Interviewer: What are the two sequences?

The target, a lipocalin-like protein from Mucilaginibacter: MVANEKTADRVIGKWRMYETVDFQNNDDSAAVKCNVCPEVEFSKNYTGFIKSADAGLFYFKWKIDNDALVIHQNKNGQTNDIMNDGNYKLTLFDNIPIKEMSLTDTVRNIKYILSK

The starting nanobody: QVQLVESGGGLVQPGGSLRLSCAASGFTNKNYRASWVRQAPGEGFEWVSSINSAGITYDGDSAKGRFTTSRDDAKNTLYLQMSNLQPEDTGVYYCATPVYRLYEDDELSWGQGTQVTVSS

Structure prediction before any mutation:
């Protein structure tokens, strides 16, 4: 309970999704960068959104469960998923305050890199 | 293995300027994200600035208006141009970069630091 709540506090806020790394090549990762990066917000009430200039706005619910970030998107008509539903391995780099986190989907071999 | 080496520190008078360098090697991805972090004597770490893989920079409160972060991708080198330095800017300056992996744990790599001393 307390550990999940402390982790949630570190996730809350506005982030930019600066990089998506696709590991499907089994080579050096192919990073996809953005000129206008999606905004990702995690709110205290365990909701959030992803805002993209070309794909629109996607609402989701989230929680921390055993150190994983769990995402469940609302079904409101969006066909272009920037970040899929599922469990993400969460890494936070905020003890040395570089203001980054990574969300790793090992089912799809994708990593999202977010920065404040 | 990612290695980071900071240089360019030294002794300057208040109002002076320094350019710090962070030479990076060992990346498996040619584009990297990096941050400048500093530690004053007896203090914790303070975030100074960051640059992402797209070259967008973000500055901490202490850096705004005085410090400029840049990167030379051809040399794999990160720079911190500091101007109008004050005694409060004294400390050890480190560059730090996350190393992102699919199967192994992500980790933070950082160098040994370079000393900046601002004293009249």
């Amino acid at each position: 309970m307390v550990a999940n709540e402390k982790t949630a506090d570190r996730v809350i806020g506005k982030w930019r999704m600066y990089e998506t790394v696709d590991f499907q090549n089994n080579d050096d990762s192919a990073a996809v960068k953005c000129n206008v990066c999606p905004e990702v917000e995690f709110s205290k009430n365990y909701t959030g959104f992803i805002k993209s200039a070309d794909a629109g706005l996607f609402y989701f619910k989230w929680k921390i469960d055993n150190d994983a970030l769990v995402i469940h998107q609302n079904k409101n008509g969006q066909t272009n998923d920037i970040m899929n539903d599922g469990n993400y391995k969460l890494t936070l780099f905020d003890n040395i305050p570089i203001k980054e986190m990574s969300l790793t989907d090992t089912v799809r071999n994708i990593k999202y890199i977010l920065s404040k | 293995q990612v290695q980071l080496v900071e240089s360019g520190g030294g002794l300057v008078q208040p109002g002076g300027s320094l350019r710090l360098s962070c030479a990076a090697s060992g990346f498996t991805n040619k584009n990297y994200r990096a941050s400048w972090v500093r530690q004053a004597p007896g203090e914790g770490f303070e975030w100074v600035s960051s640059i992402n893989s797209a070259g967008i920079t973000y500055d901490g409160d202490s850096a705004k208006g005085r410090f400029t972060t840049s990167r030379d991708d051809a040399k794999n080198t990160l720079y911190l141009q500091m101007s109008n330095l004050q005694p409060e800017d004294t400390g050890v300056y480190y560059c730090a970069t996350p190393v992102y992996r699919l199967y192994e744990d992500d980790e933070l790599s950082w160098g040994q630091g370079t000393q900046v001393t601002v004293s009249s």

And where is the site?

Designer: It spans target strands carrying Glu19, Lys89, Phe93, Glu100 and Lys111, and neighbouring loops carrying Phe23, Ala31 and Ile98. Numbering is sequential along each chain, not by an antibody scheme. Every structure, and every gain, loss or tie, is computed rather than measured.

Interviewer: What does R33F do in the nanobody's CDR1?

Designer: Computed binding is about level, so the parent sequence, the best so far, stays. Arg33 forms salt bridges with target Glu19 and Glu100. Phenylalanine instead packs against target Tyr18, Glu100 and Ser115, which may offset the lost charge pairing.

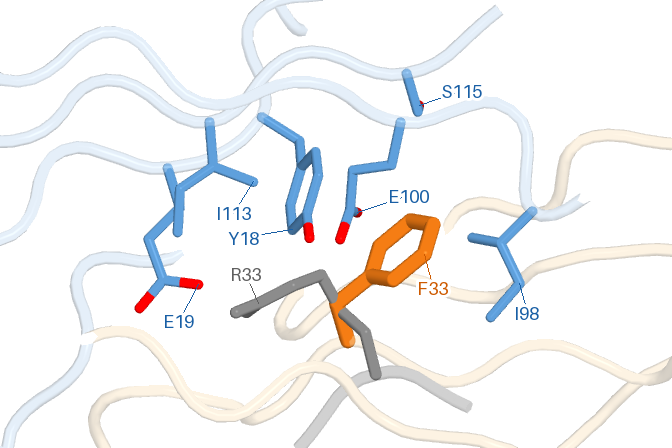
R33F, with the old side chain gray, the new one orange, and target residues including Glu19 and Glu100 blue. The close-ups each come from a single predicted structure, whose polar contacts are dashed; a bond that most other predictions lack is treated as absent in the text.

Interviewer: And N31Y, S53W and D106L together?

Designer: The predicted effect is negative. The original residues make hydrogen bonds to the target: Asn31 to Lys33, Ser53 to Glu19, and Asp106 to Thr91 and Ser102. The bulkier variant has no reliable placement, and no single substitution can be blamed.

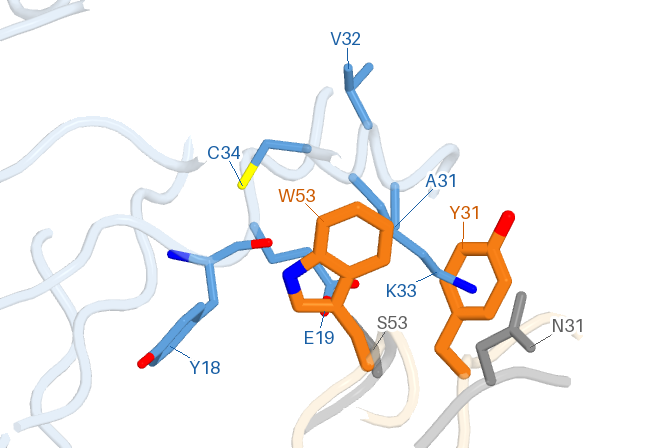
S53W and N31Y laid onto the parent pose, near target Glu19 and Lys33.

Interviewer: What about D106T alone, in CDR3?

Designer: Predicted affinity is lower, and the pose is uncertain. Besides its hydrogen bonds, Asp106 has a salt bridge with target Lys111, which uncharged threonine cannot reproduce.

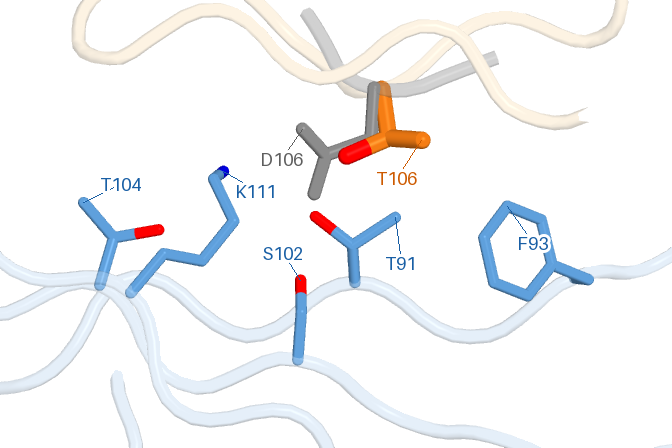
D106T beside target Thr91, Ser102 and Lys111.

Interviewer: How does L108P fare?

Designer: It brings a large predicted loss, with no dependable pose. Leu108 rests on a hydrophobic patch of target Phe93, Ile96 and Ile98. Proline reaches less far and constrains the backbone, and either could matter.

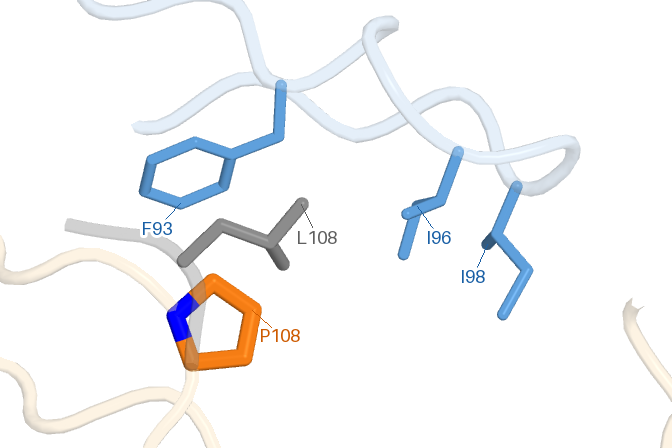
L108P beside target Phe93, Ile96 and Ile98.

Interviewer: Suppose Y58I, E104K and L108K are combined?

Designer: Computed binding goes down, and the placement is unclear. Isoleucine cannot make Tyr58's hydrogen bond to target Tyr18. Lysine at 104 would put a positive charge near target Lys89, and at 108 on the hydrophobic patch. Any of these might contribute.

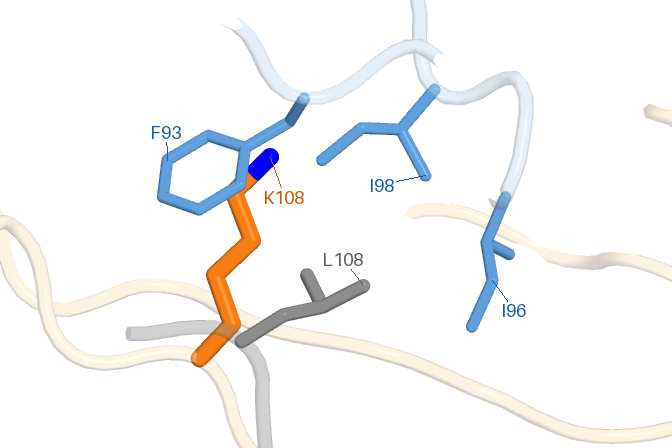
L108K laid onto the parent pose, near target Phe93, Ile96 and Ile98.

Interviewer: What happens with S35Y in CDR1?

Designer: There is a predicted gain, and this becomes the parent sequence. Ser35 lies against target Ile98, whereas the longer tyrosine reaches target Glu100 with a hydrogen bond. The backbone of binder Tyr103 also bonds to target Lys89. Together these seem to outweigh some packing lost elsewhere.

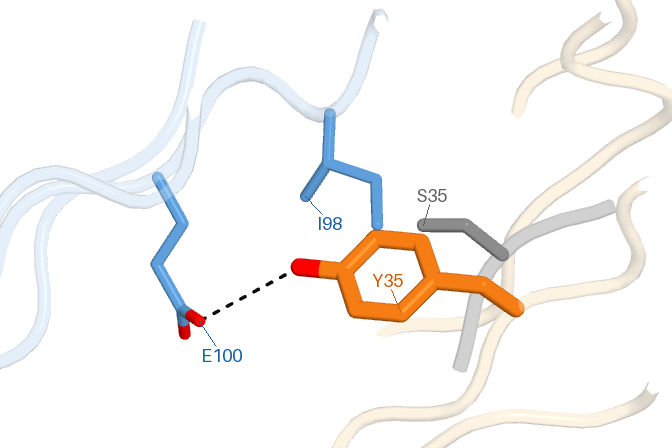
S35Y beside target Ile98 and Glu100.

Interviewer: And D106A on that background?

Designer: It is expected to reduce affinity. Alanine gives up the bonds to target Ser102 and Lys111 and only grazes Thr91 and Phe93, while the pose shifts. That points to the carboxylate as an anchor.

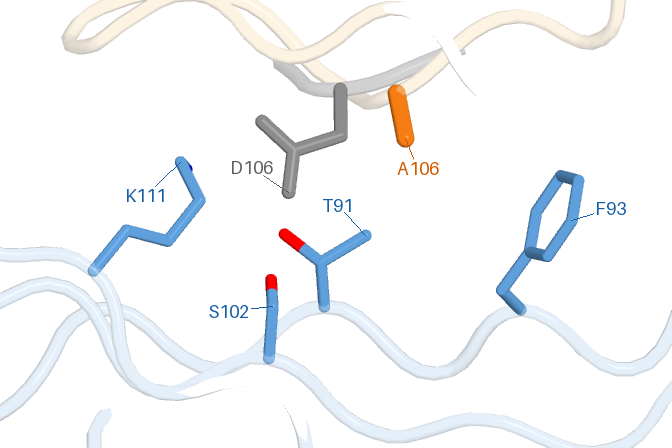
D106A beside target Thr91, Phe93, Ser102 and Lys111.

Interviewer: What of N29F, N31Y and D106F?

Designer: Computed binding goes down sharply, with no trustworthy pose. Both asparagines are marginal contacts in the parent sequence. Losing Asp106's salt bridge again is a plausible cause, though the three substitutions cannot be separated.

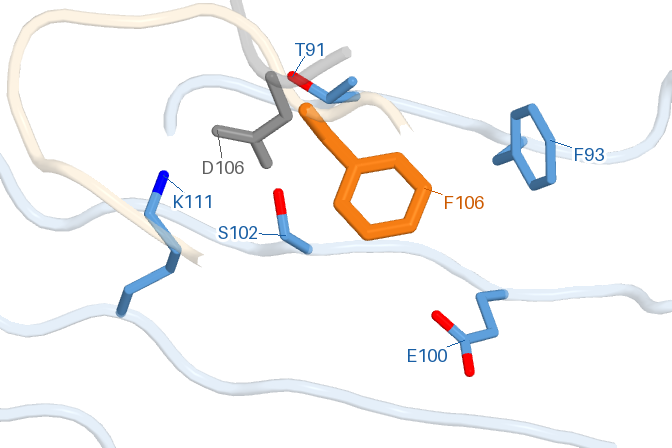
D106F beside target Phe93, Ser102 and Lys111.

Interviewer: Where does P98V in CDR3 lead?

Designer: Predicted affinity is higher, and the substitution is kept. Pro98 now only brushes target Glu100, while valine packs against both it and Phe93. The pose shifts, bringing framework Val37 and Phe45 onto target Pro97, and binder Asn31 onto target Val21. Better packing or a freer backbone could be responsible.

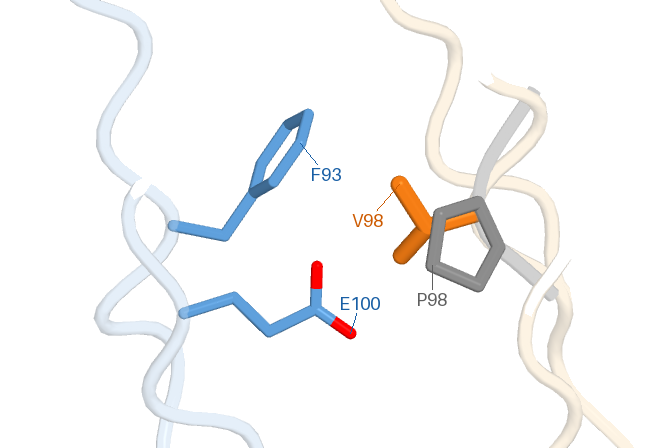
P98V beside target Phe93 and Glu100.

Interviewer: And L102M, further along that loop?

Designer: The predicted effect is neutral, so leucine stays. Both side chains lie against target Phe23, Thr106 and Asn109. Methionine adds target Thr104, but other contacts slip away. Either hydrophobic residue appears to fit.

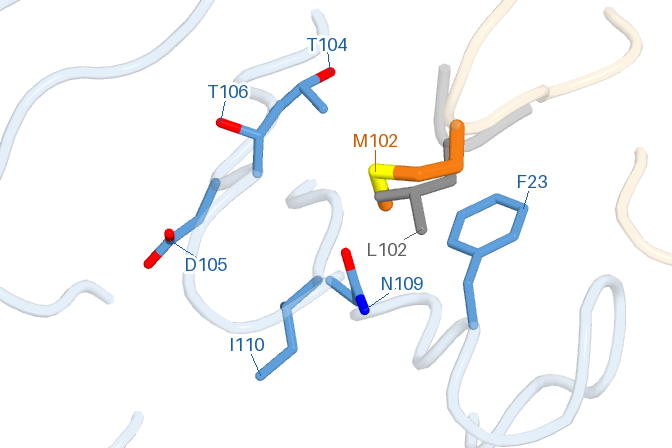
L102M beside target Phe23, Thr104, Thr106 and Asn109.

Interviewer: What do R33K, S53N and A54Y do together?

Designer: The predicted effect is positive, and all three enter the parent sequence. Arg33 pairs with target Glu100 at this stage; lysine pairs with Glu19 instead and hydrogen-bonds to Ser115. Asn53 gives up serine's bond to target Glu19. Ala54 touches target Lys33, whereas tyrosine packs on Ala31 in that loop. This round cannot divide the credit.

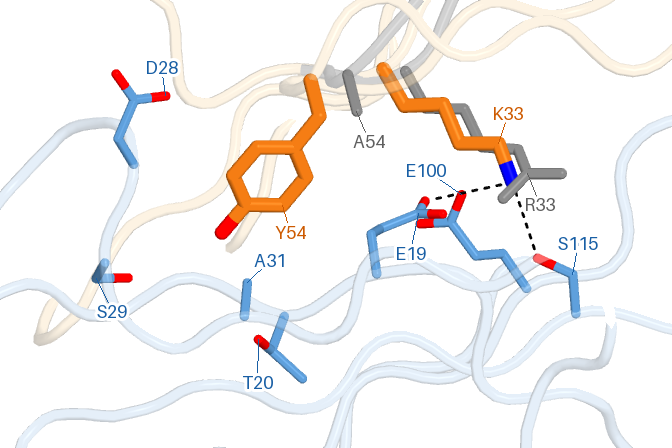
R33K and A54Y near target Glu19, Ala31, Glu100 and Ser115.

Interviewer: How about the charge reversal R101E in CDR3?

Designer: Predicted affinity is essentially unchanged, and arginine is retained. Both residues hydrogen-bond to target Lys111 through their backbone, which may explain the tolerance.

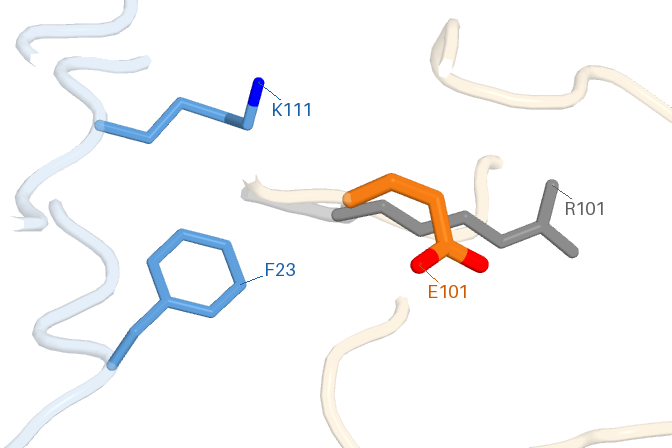
R101E beside target Phe23 and Lys111.

Interviewer: And N31G?

Designer: That gives a predicted loss. Asn31 packs against target Val21, and glycine, with no side chain, makes no lasting contact. Binder Glu104 also loses its backbone bond to target Lys89.

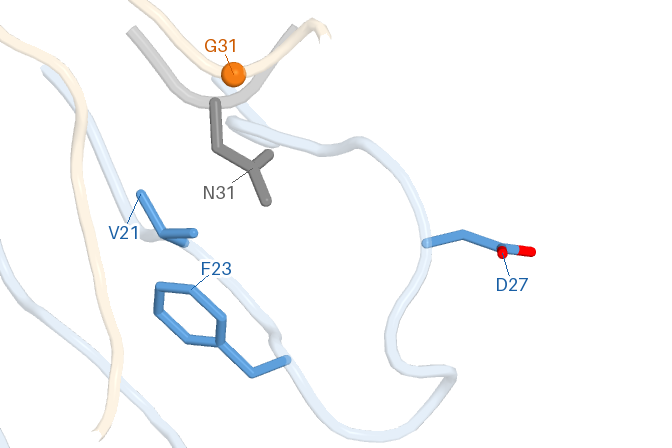
N31G near target Val21 and Phe23.

Interviewer: What comes of K33R, Y54A and R101G?

Designer: Predicted affinity is much lower. Arg33 pairs with target Glu19 and Glu100, and Gly101 keeps the backbone bond, but the contacts with target Ser115 and Ala31 disappear. Added flexibility from glycine might also hurt, although no substitution is isolated here.

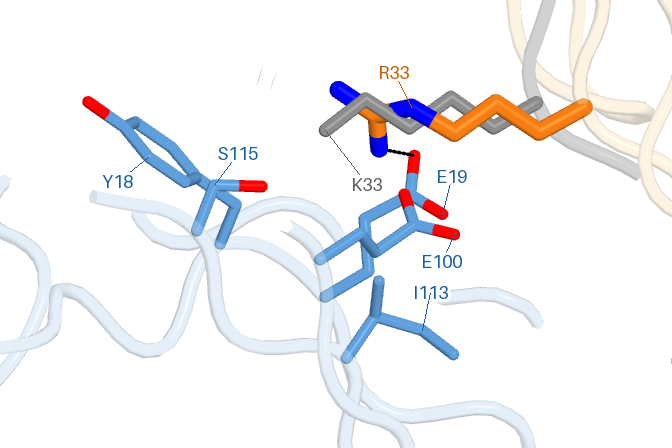
K33R beside target Glu19, Glu100 and Ser115.

Interviewer: And R101D by itself?

Designer: The predicted effect is strongly negative. The backbone bond to target Lys111 survives, but binder Tyr100 loses its hydrogen bond to target Glu100, and CDR1 contacts rearrange. Since glutamate is tolerated, charge alone cannot explain this. The shorter aspartate may disturb the loop's shape.

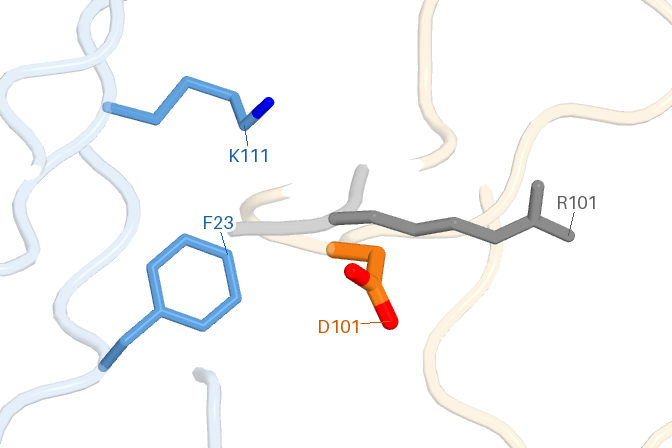
R101D beside target Phe23 and Lys111.

Interviewer: What does L108Y do?

Designer: It is expected to reduce affinity greatly. Leu108 now sits against target Phe93 and Asn95. Tyrosine keeps Phe93 and adds a hydrogen bond to target Glu100, but the pose shifts and binder Asn31, Trp47 and Asn52 lose packing. The ring may be too large for this spot.

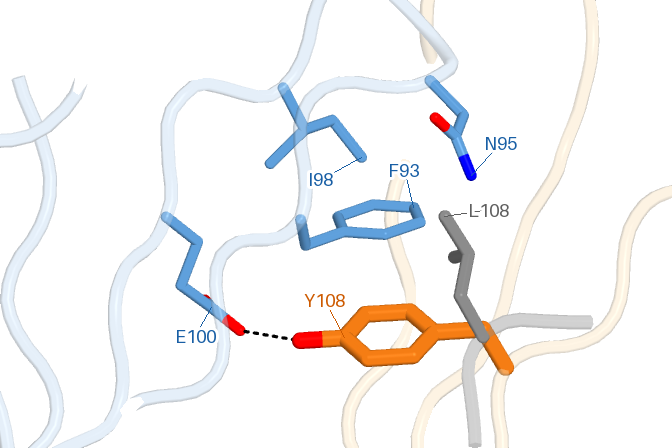
L108Y beside target Phe93, Asn95 and Glu100.

Interviewer: And Y54A alone, in CDR2?

Designer: Computed binding goes down. Alanine scarcely reaches target Ala31, where the tyrosine ring packs, and binder Tyr100 loses packing against target Glu100. This suggests Tyr54 contributes in its own right.

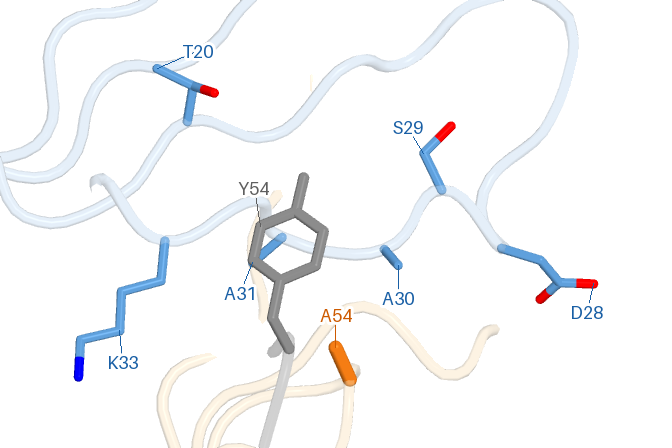
Y54A beside target Ser29, Ala31 and Lys33.

Interviewer: What about Y58F, Y100M and E107F?

Designer: The result is a large predicted loss. Phe58 still packs on target Tyr18, and position 107 goes from slight contact to none. Met100 keeps target Val21 and Lys111, but loses tyrosine's packing on Ile113 and its hydrogen bond to Glu100. That is the likeliest cause, though it is not tested alone.

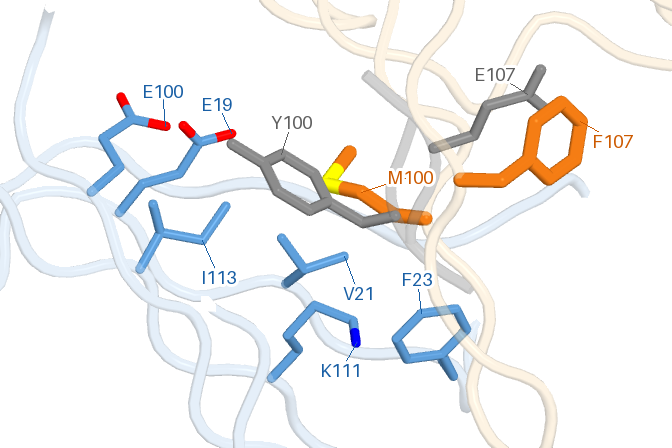
Y100M and E107F near target Val21, Glu100, Lys111 and Ile113.

Interviewer: And N31T?

Designer: Predicted affinity is lower. Threonine packs against target Val21 just as asparagine does, while binder Lys33 loses packing on target Glu19. The contacts explain this result only weakly.

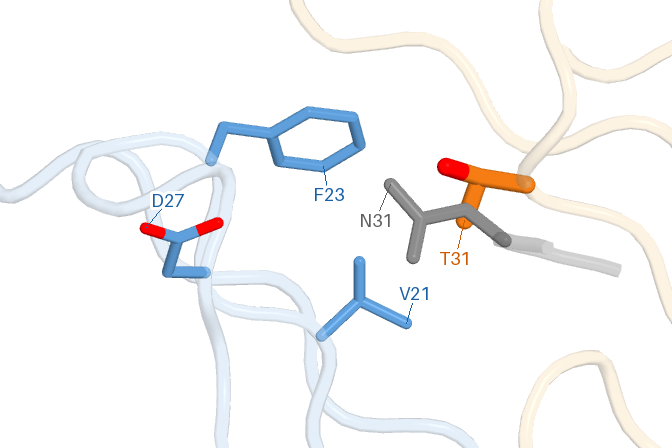
N31T near target Val21 and Phe23.

Interviewer: Which design comes out best overall?

Designer: The one carrying R33K, S35Y, S53N, A54Y and P98V. Its predicted binding is far better than at the start, with moderate confidence in the modelled interface.

Its sequence is: QVQLVESGGGLVQPGGSLRLSCAASGFTNKNYKAYWVRQAPGEGFEWVSSINNYGITYDGDSAKGRFTTSRDDAKNTLYLQMSNLQPEDTGVYYCATVVYRLYEDDELSWGQGTQVTVSS

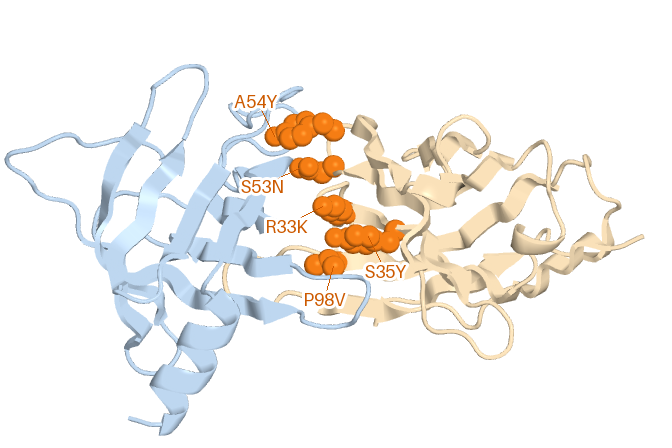
The final complex, with the target pale blue, the binder pale orange, and side chains that differ from the start as orange spheres.

Interviewer: So what does this target want from a binder?

Designer: The predictions favor a CDR3 that meets the target's lysines with acidic side chains and backbone bonds: Asp106 pairs with Lys111, and Asp105 with Lys89. They favor moderately sized aliphatic residues, Val98 and Leu108, against target Phe93, and leucine or methionine at 102 against target Phe23.

Around the target's glutamates, the favored design offers hydrogen bonds from Tyr35 and Tyr100 to Glu100, and a salt bridge from Lys33 to Glu19. Binder Tyr54 covers target Ala31, and asparagine is preferred to glycine or threonine at binder position 31.

The predictions argue against removing the carboxylate at 106, placing proline or tyrosine at 108, shrinking 54 to alanine, or using aspartate at 101. A new contact is not enough on its own, since the favored substitutions also suit the rest of the modelled interface.